The target was ribosomal protein L7/L12 from Solirubrobacter.

Target sequence: MPPVLTIVDVGPRPADVIAAIDVVTDVGPRRAAELVEWLPAFVGRGLHAALAEVLREELQRAGAIVELREPPPPAPVVPSAAPTGESTVKLVDAGEDRLRVIKRVCTATGLTLREAKELVDAAPTVVASGLSTERAAALRHELESAGARVEAA

Starting binder sequence: DRIERIVEILADSDDMSPDSMYTYASTVWRLANRRARGMSLEEFRRLLRDPEFREEVIRFFERLREEFSDPRARNMAQLLIWFLEDLRNQ

Backbone model:
């Protein structure tokens, strides 16, 4: 479930609050103004979690008092960076979500973002080696969830 | 500062789909550029078809990348630049 953001008090700068709601939620300035006429106001229903956090930050910067209720996050499993094993993860094809794959490779390998991009663009290629079987399976799953084709050995 | 903080928050996102990347680029652009406050996401996406506007947005994120001190914010700016550059092929 995406988080639910509630404005309890608009604060001293309502025009800035309205602008933040409009920009981040894209509801339009009239609708954003209507949302804050009756407090507490529920904003950002259906908003991506990162955008909800941006909205909260911008509302607080404008002086609003906000509450954010977050559902428990799903537990993504990415192995620690201390591998013990002989498993290898080979990226066969990055798929349609290439930038997500690049970011995950960068995080998993410790390469710079540019090096991770070069690696992904060179697929089929090995992206990580020396992993435990469990870590290799977890990385494979993470890349496959982004749409990549991956082989683990 | 404010824009770096916003990009830093977006950098924690796991969603890099094209729809989300359009939204992230639009949000940063519109929050940084007061004259763009009335622009909708749909209008922003439409304007990105214009090479002059697209290159202006790319240069904006290149400037941000060079100004940012936090490596995560710089990486997110770079991901947004690559997304926008990929639009050149469409």
């Amino acid at each position: 479930m995406p988080p639910v953001l509630t404005i309890v008090d608009v604060g001293p700068r309502p025009a800035d609050v309205i602008a933040a709601i409009d920009v981040v939620t894209d509801v339009g300035p009239r609708r954003a103004a209507e949302l804050v006429e009756w407090l507490p106001a529920f904003v950002g229903r259906g908003l991506h979690a990162a955008l909800a956090e941006v909205l909260r930050e911008e509302l607080q910067r404008a002086g609003a008092i906000v509450e954010l209720r977050e559902p428990p996050p799903p537990a993504p499993v990415v192995p620690s960076a201390a591998p013990t094993g002989e498993s290898t993860v080979k990226l066969v094809d990055a798929g349609e979500d290439r930038l997500r794959v690049i970011k995950r490779v960068c995080t998993a390998t410790g390469l710079t973002l540019r090096e991770a991009k070069e690696l992904v663009d060179a697929a089929p290629t090995v992206v990580a080696s020396g992993l435990s079987t469990e870590r290799a399976a977890a990385l494979r799953h993470e890349l496959e969830s982004a749409g990549a084709r991956v082989e683990a050995a | 500062d404010r824009i770096e903080r916003i990009v830093e928050i977006l950098a924690d996102s796991d969603d890099m789909s094209p729809d989300s990347m359009y939204t992230y680029a639009s949000t940063v652009w519109r929050l940084a550029n007061r004259r763009a406050r009335g622009m909708s996401l749909e209008e922003f996406r439409r304007l990105l078809r214009d090479p002059e506007f697209r290159e202006e947005v790319i240069r904006f994120f290149e400037r941000l990348r060079e100004e940012f001190s936090d490596p995560r914010a710089r990486n997110m700016a770079q991901l947004l630049i690559w997304f926008l550059e990929d639009l050149r092929n469409q």

All structures and outcomes here were computed, so each verdict reflects a predicted interface rather than a measurement.

The first variant, Asp14Asn/Ser17Ala, removed a charge and a hydroxyl from the loop after binder helix 1. The starting design, which served as the template, could not be placed reliably on the target, so neither residue had assignable contacts. The predicted interaction kept about the strength of the template's. The binding mode remained unresolved, and the substitutions were not carried forward.

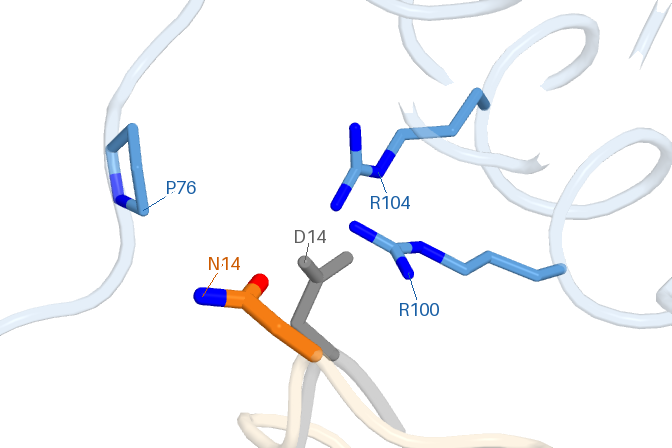
Binder Asp14Asn is shown with the old side chain in gray, the new one in orange, and target Pro76, Arg100 and Arg104 in blue. The close-ups each come from a single predicted structure, whose polar contacts are dashed; the text counts only contacts that most of the models share.

Arg2Thr/Tyr24Phe replaced a long cation in binder helix 1 and took the hydroxyl off a ring in helix 2, neither with a known partner. In silico, affinity declined relative to the template. Threonine is a poorer helix former than arginine, which may have mattered, but there was no dependable interface to interpret.

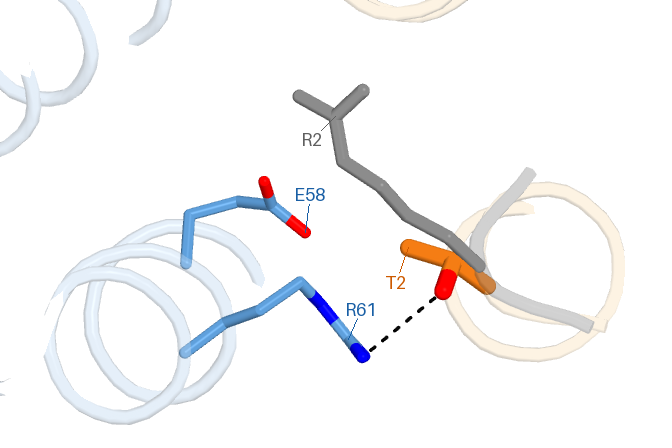
Binder Arg2Thr is shown with target Glu58 and Arg61.

Tyr24Lys/Ser40His exchanged the same binder ring for a flexible cation and put an imidazole in the loop before helix 3. The contacts of both original residues were undefined. The computed verdict was an impaired binder. With its position on the target still uncertain, the loss could not be traced to either site.

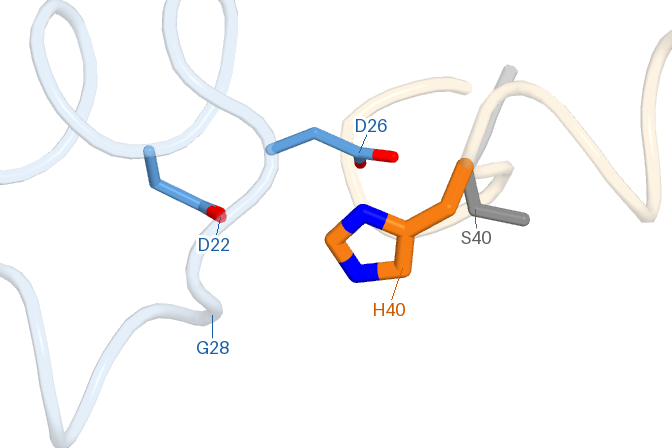
Binder Ser40His is shown with target Asp22, Asp26 and Gly28.

Ile6Thr/Trp82Phe reduced two hydrophobic side chains, in binder helices 1 and 5, whose target partners were unknown. The modelled interaction lost strength against the template. No clear binding mode emerged, though giving up nonpolar surface could have weakened packing within the binder or against the target.

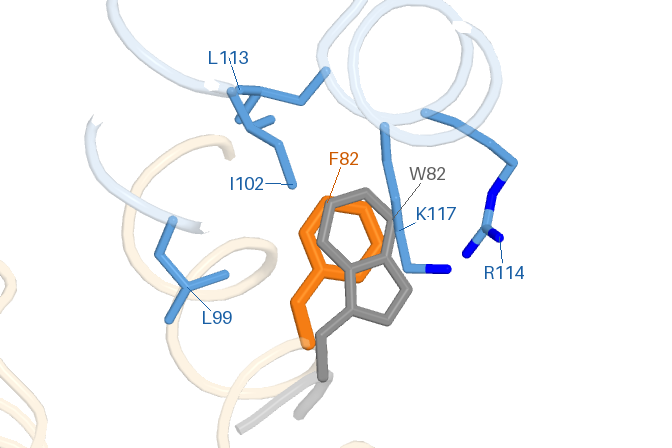
Binder Trp82Phe is shown with target Leu99, Ile102, Leu113, Arg114 and Lys117.

Arg34His/Leu41Val shortened a binder loop residue and a leucine in helix 3, again with no established contacts. Predicted affinity was on par with the template's. The complex stayed ill defined, so the tie said little about what either position needed, and the template was retained.

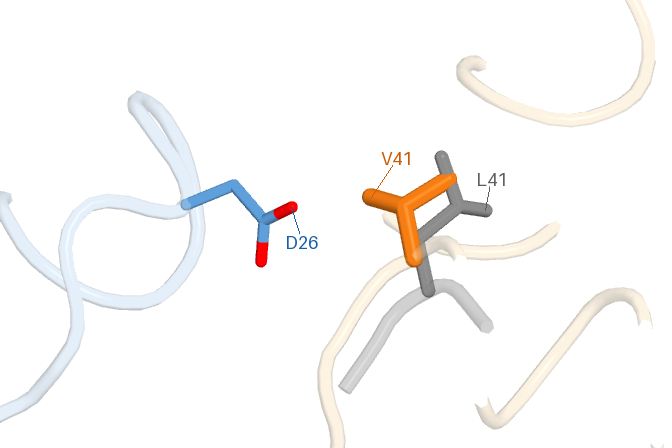
Binder Leu41Val is shown with target Asp26.

Ile6Met/Arg30Lys preserved the hydrophobicity of one binder residue in helix 1 and the charge of another in helix 2. Neither had an identifiable partner in the template. The prediction marked this variant as a poorer binder. Contacts offered no explanation, although even these mild exchanges sacrificed the branched shape of isoleucine and some of the hydrogen-bonding capacity of arginine.

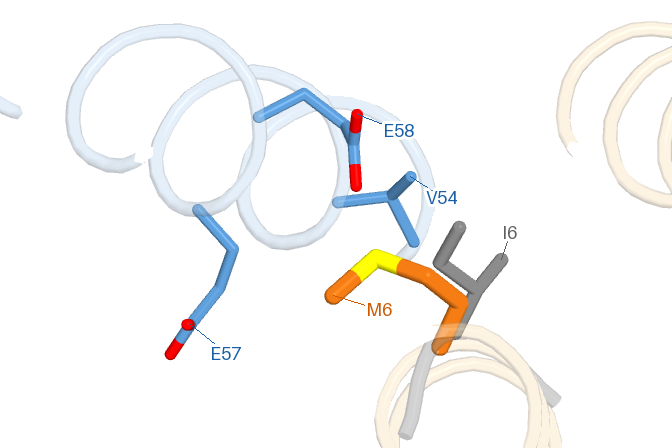
Binder Ile6Met is shown with target Val54, Glu57 and Glu58.

Leu10Met/Arg30Tyr put a more flexible hydrophobe in binder helix 1 and a neutral aromatic in helix 2, at positions with unresolved contacts. The interaction was predicted to be weaker than the template's. This variant also lacked a trustworthy placement, leaving the cause open.

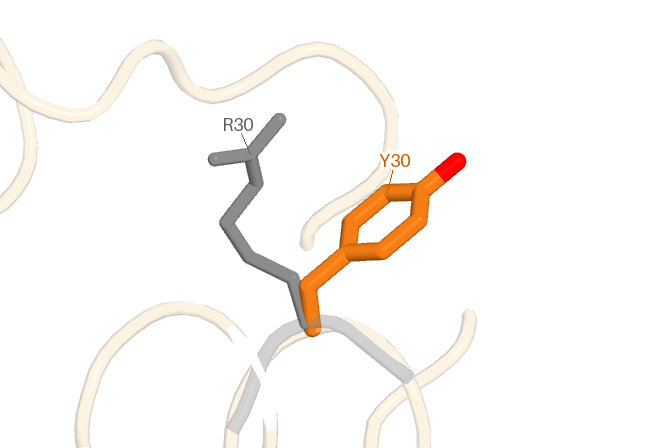
Binder Arg30Tyr is shown with the old binder superimposed on the new pose and no target residue near enough to draw.

Leu31Arg/Trp82Phe introduced a charge into binder helix 2 and again reduced the ring in helix 5. What the original side chains touched was uncertain. Computed affinity fell relative to the template, and the binding mode stayed obscure. Arginine may have been costly at a hydrophobic position, but its effect could not be separated from the loss of the indole.

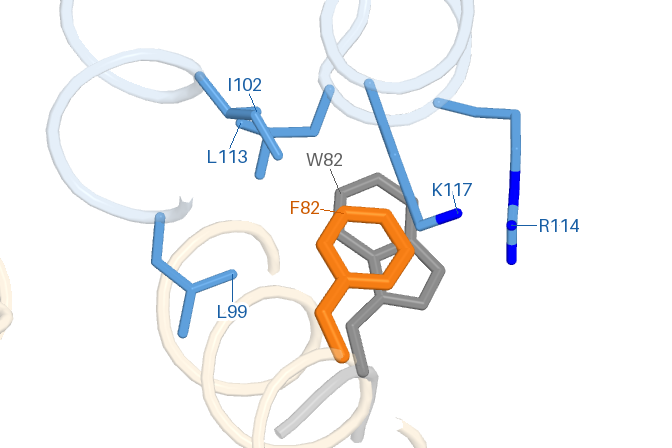
Binder Trp82Phe is shown alongside target Leu99, Ile102, Leu113, Arg114 and Lys117.

Asp15Glu/Gln78Val lengthened an acidic binder loop residue and made a helix 5 position nonpolar, neither having defined contacts beforehand. The verdict in silico was an equivalent binder. Contacts could be read in this model, with binder Glu15 against target His48 and binder Val78 against target Leu113. They apparently added little overall, and the starting design remained the template.

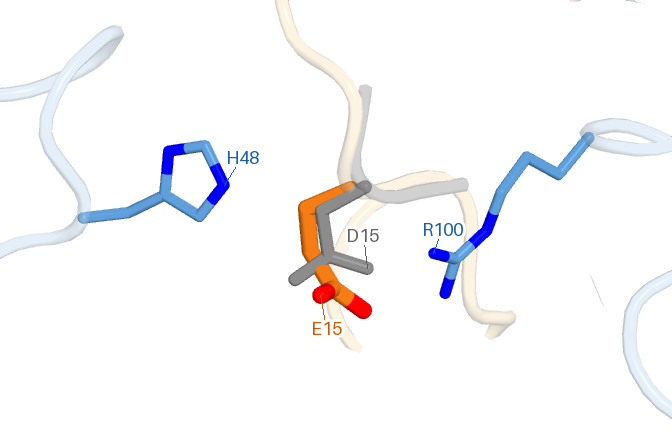
Binder Asp15Glu is shown with target His48 and Arg100.

Leu41Asp/Asn75Met replaced a hydrophobe with an acid in binder helix 3, and an amide with a hydrophobe in helix 5. Neither old residue had a known target partner. The predicted interaction lost strength against the template. No reliable contacts accounted for this, though aspartate would be a poor substitute for any packing done by the leucine.

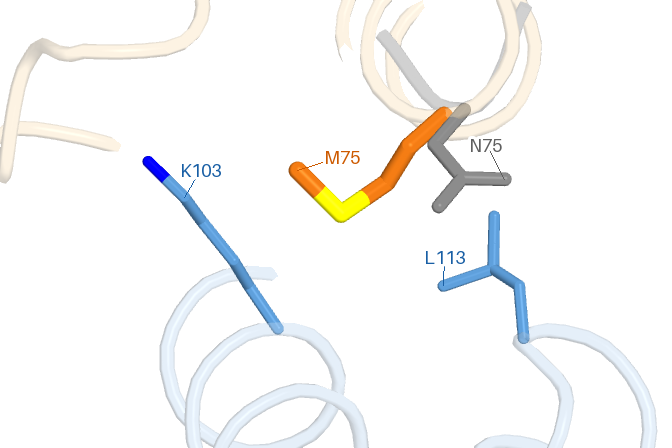
Binder Asn75Met is shown with target Lys103 and Leu113.

Arg2Tyr/Leu10Lys/Ser13Arg/Arg30Ile redistributed positive charge across binder helix 1, the following loop and helix 2, all at sites without assignable contacts. In silico, affinity dropped below the template's. With four simultaneous substitutions and no settled placement, no single one could be blamed.

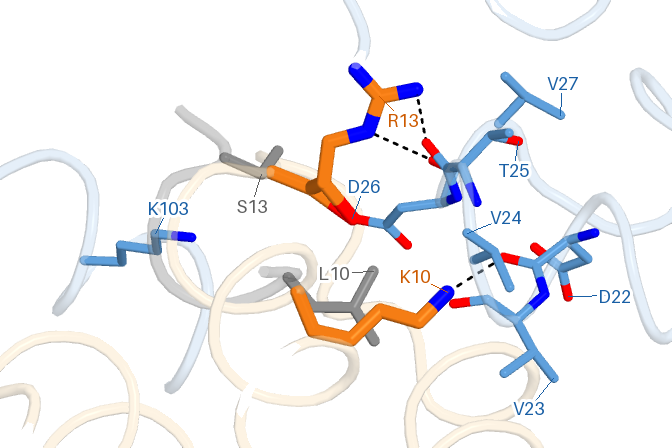
Binder Leu10Lys and Ser13Arg are shown with target Asp22 through Val27 and Lys103.

Thr27Ile/Arg37Tyr/Ser40Arg/Asp70Ser made a position in binder helix 2 fully nonpolar and altered three loop residues. None of the four had defined contacts in the template. The computed verdict was a greatly improved binder, and this variant became the template.

The binder now had a definite position. Its Ile27 lay against Val23 and Val24 of a target helix, and its Tyr37 against target Ala19. Binder Arg40 formed a salt bridge with target Asp26, hydrogen-bonded to that residue's backbone and touched target Gly28, while binder Ser70 made no persistent contact. A hydrophobic fit to the valines together with a polar anchor on the acidic loop probably fixed the orientation, although no substitution was tested alone.

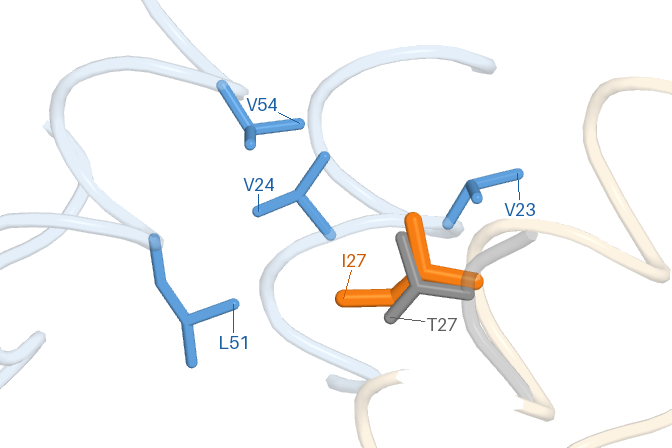
Binder Thr27Ile is shown with target Val23, Val24, Leu51 and Val54.

Arg2Glu/Ser17Phe/Arg40His/Leu41Thr was built on this template. Binder Arg2 had been paired with target Glu58, close to the like charge of target Arg61, and binder Ser17 had no stable partner. Binder Arg40 had held target Asp26, which also accepted a hydrogen bond from the backbone of binder Leu41. The modelled interaction lost a great deal of strength, and the template stood.

Binder Glu2 now paired with target Arg61 but sat near target Glu58, exchanging one repulsion for another. Binder His40 kept the hydrogen bond to the target backbone but lost the Asp26 salt bridge and the Gly28 contact, as might be expected of a shorter, mostly neutral side chain. Binder Tyr24 also lost its hold on target His48. The gains, including an extra hydrogen bond from binder Thr41 to target Asp26 and a contact between binder Phe17 and target Asp97, evidently did not compensate. Losing the two arginines opposite acidic target residues was a plausible cause, though not an isolated one.

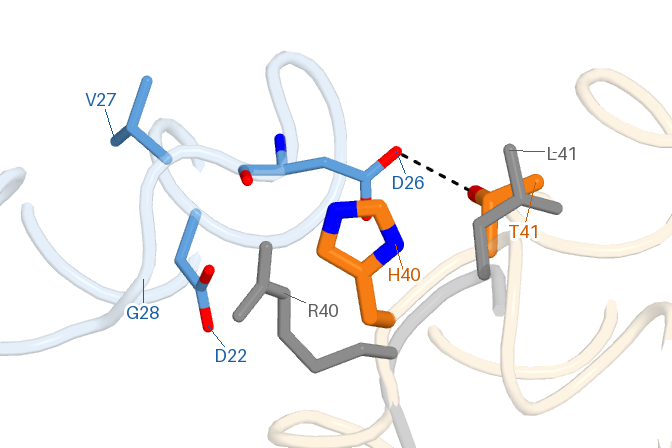
Binder Arg40His and Leu41Thr are shown with target Asp22, Asp26, Val27 and Gly28.

Leu31Phe/Gln78Glu enlarged a binder helix 2 residue that had touched target Val23 and Glu58, and added a charge at a helix 5 position with no lasting target contact. In silico, affinity improved over the template, and both substitutions were carried forward.

Binder Phe31 kept the leucine's partners and also reached target Ala20 and Val24, whereas binder Glu78 stayed out of the interface. Binder Asp14 and Asp15 took over from Tyr24 at target His48, the former through a hydrogen bond, and binder Arg2 added packing against target Glu58. The broader ring probably covered the hydrophobic patch more completely, though an indirect contribution from the new glutamate could not be excluded.

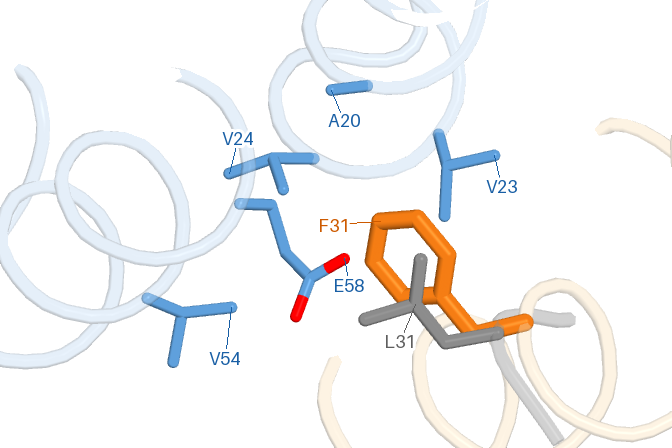
Binder Leu31Phe is shown with target Ala20, Val23, Val24, Val54 and Glu58.

Arg5Lys/Ile9Met/Asn75Asp/Trp82Phe involved binder helices 1 and 5. In helix 1, Arg5 had formed a salt bridge with target Glu57, and Ile9 had rested on target Glu53, Val54 and Glu57. In helix 5, Asn75 had no consistent partner and Trp82 had touched target Lys117. The prediction returned a severely impaired binder, which was set aside.

Binder Lys5 and Met9 kept the same partners, salt bridge included, and Asp75 remained unengaged. Binder Phe82 no longer reached target Lys117, and binder Thr23 lost its contact with target Leu51. These modest differences did not fully explain so large a drop. All three variants containing Trp82Phe had fared worse, hinting that the indole mattered, perhaps to the binder's own fold, but other substitutions always came with it.

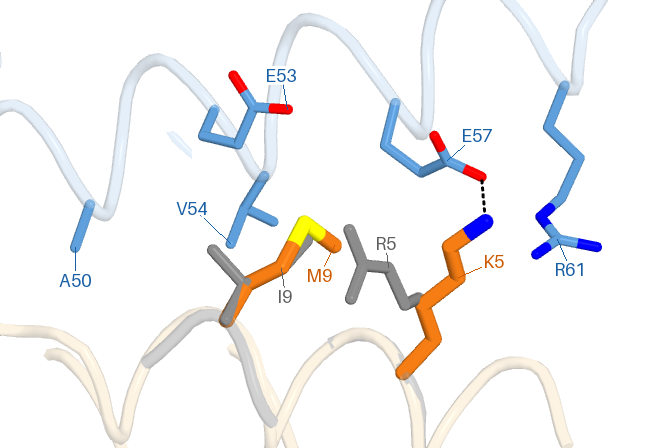
Binder Ile9Met and Arg5Lys are shown with target Ala50, Glu53, Val54, Glu57 and Arg61.

Tyr37Leu/Asp86Glu replaced the binder loop aromatic that had lain against target Ala19 and lengthened a helix 5 acid with no regular target contact. The predicted interaction gained strength over the template, and both substitutions were kept. Binder Leu37 only grazed target Asp22 and Val23, and binder Glu86 found no partner, so direct contacts did not account for the gain. Leucine may have fitted the rim more easily, or glutamate, a better helix former than aspartate, may have steadied helix 5.

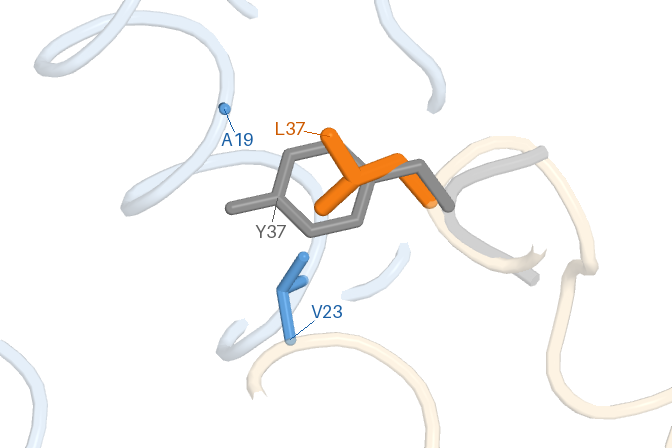
Binder Tyr37Leu is shown with target Ala19 and Val23.

That variant was the best design overall, with a confidently modelled interface and predicted binding far better than at the start. Relative to the starting binder it carried Thr27Ile/Leu31Phe/Arg37Leu/Ser40Arg/Asp70Ser/Gln78Glu/Asp86Glu.

Final binder sequence: DRIERIVEILADSDDMSPDSMYTYASIVWRFANRRALGMRLEEFRRLLRDPEFREEVIRFFERLREEFSSPRARNMAELLIWFLEELRNQ

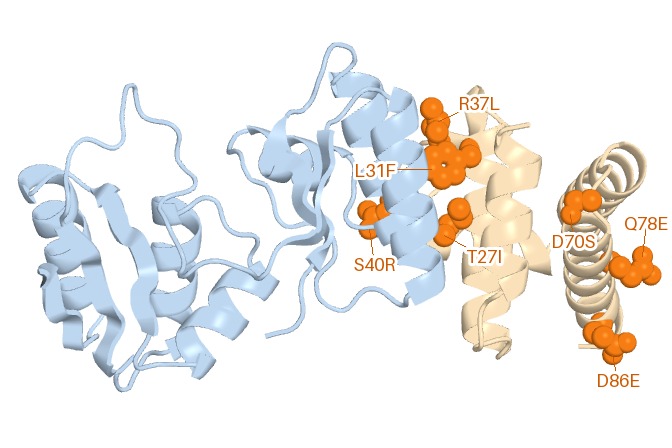
The whole final complex is shown with the target in pale blue, the binder in pale orange and the side chains that differ from the start as orange spheres.

Taken together, the predictions favored a binder that covered the nonpolar faces of two target helices. In binder helix 2, that meant a branched hydrophobe at position 27 on target Val23 and Val24, and an aromatic at 31 extending to target Ala20, with binder Thr23 and Tyr24 against target Leu51. In binder helix 1, the aliphatic Ile6, Ile9 and Leu10 surrounded target Val54.

Around this center, the models favored arginines facing the target's acids: binder Arg2 at Glu58, Arg5 at Glu57, Arg30 at Asp22 and Asp26, and Arg40 at Asp26. Hydrogen bonds from the backbone of binder Leu41 to target Asp26, and from binder Asp14 to target His48, completed the rim. The predictions disfavored variants that replaced those arginines, even with lysine, put charge at binder positions 10, 24, 31 or 41, exchanged the helix 1 aliphatics for methionine or threonine, or shrank binder Trp82. Because the substitutions always came in groups, these preferences were better supported as a pattern than at any single position.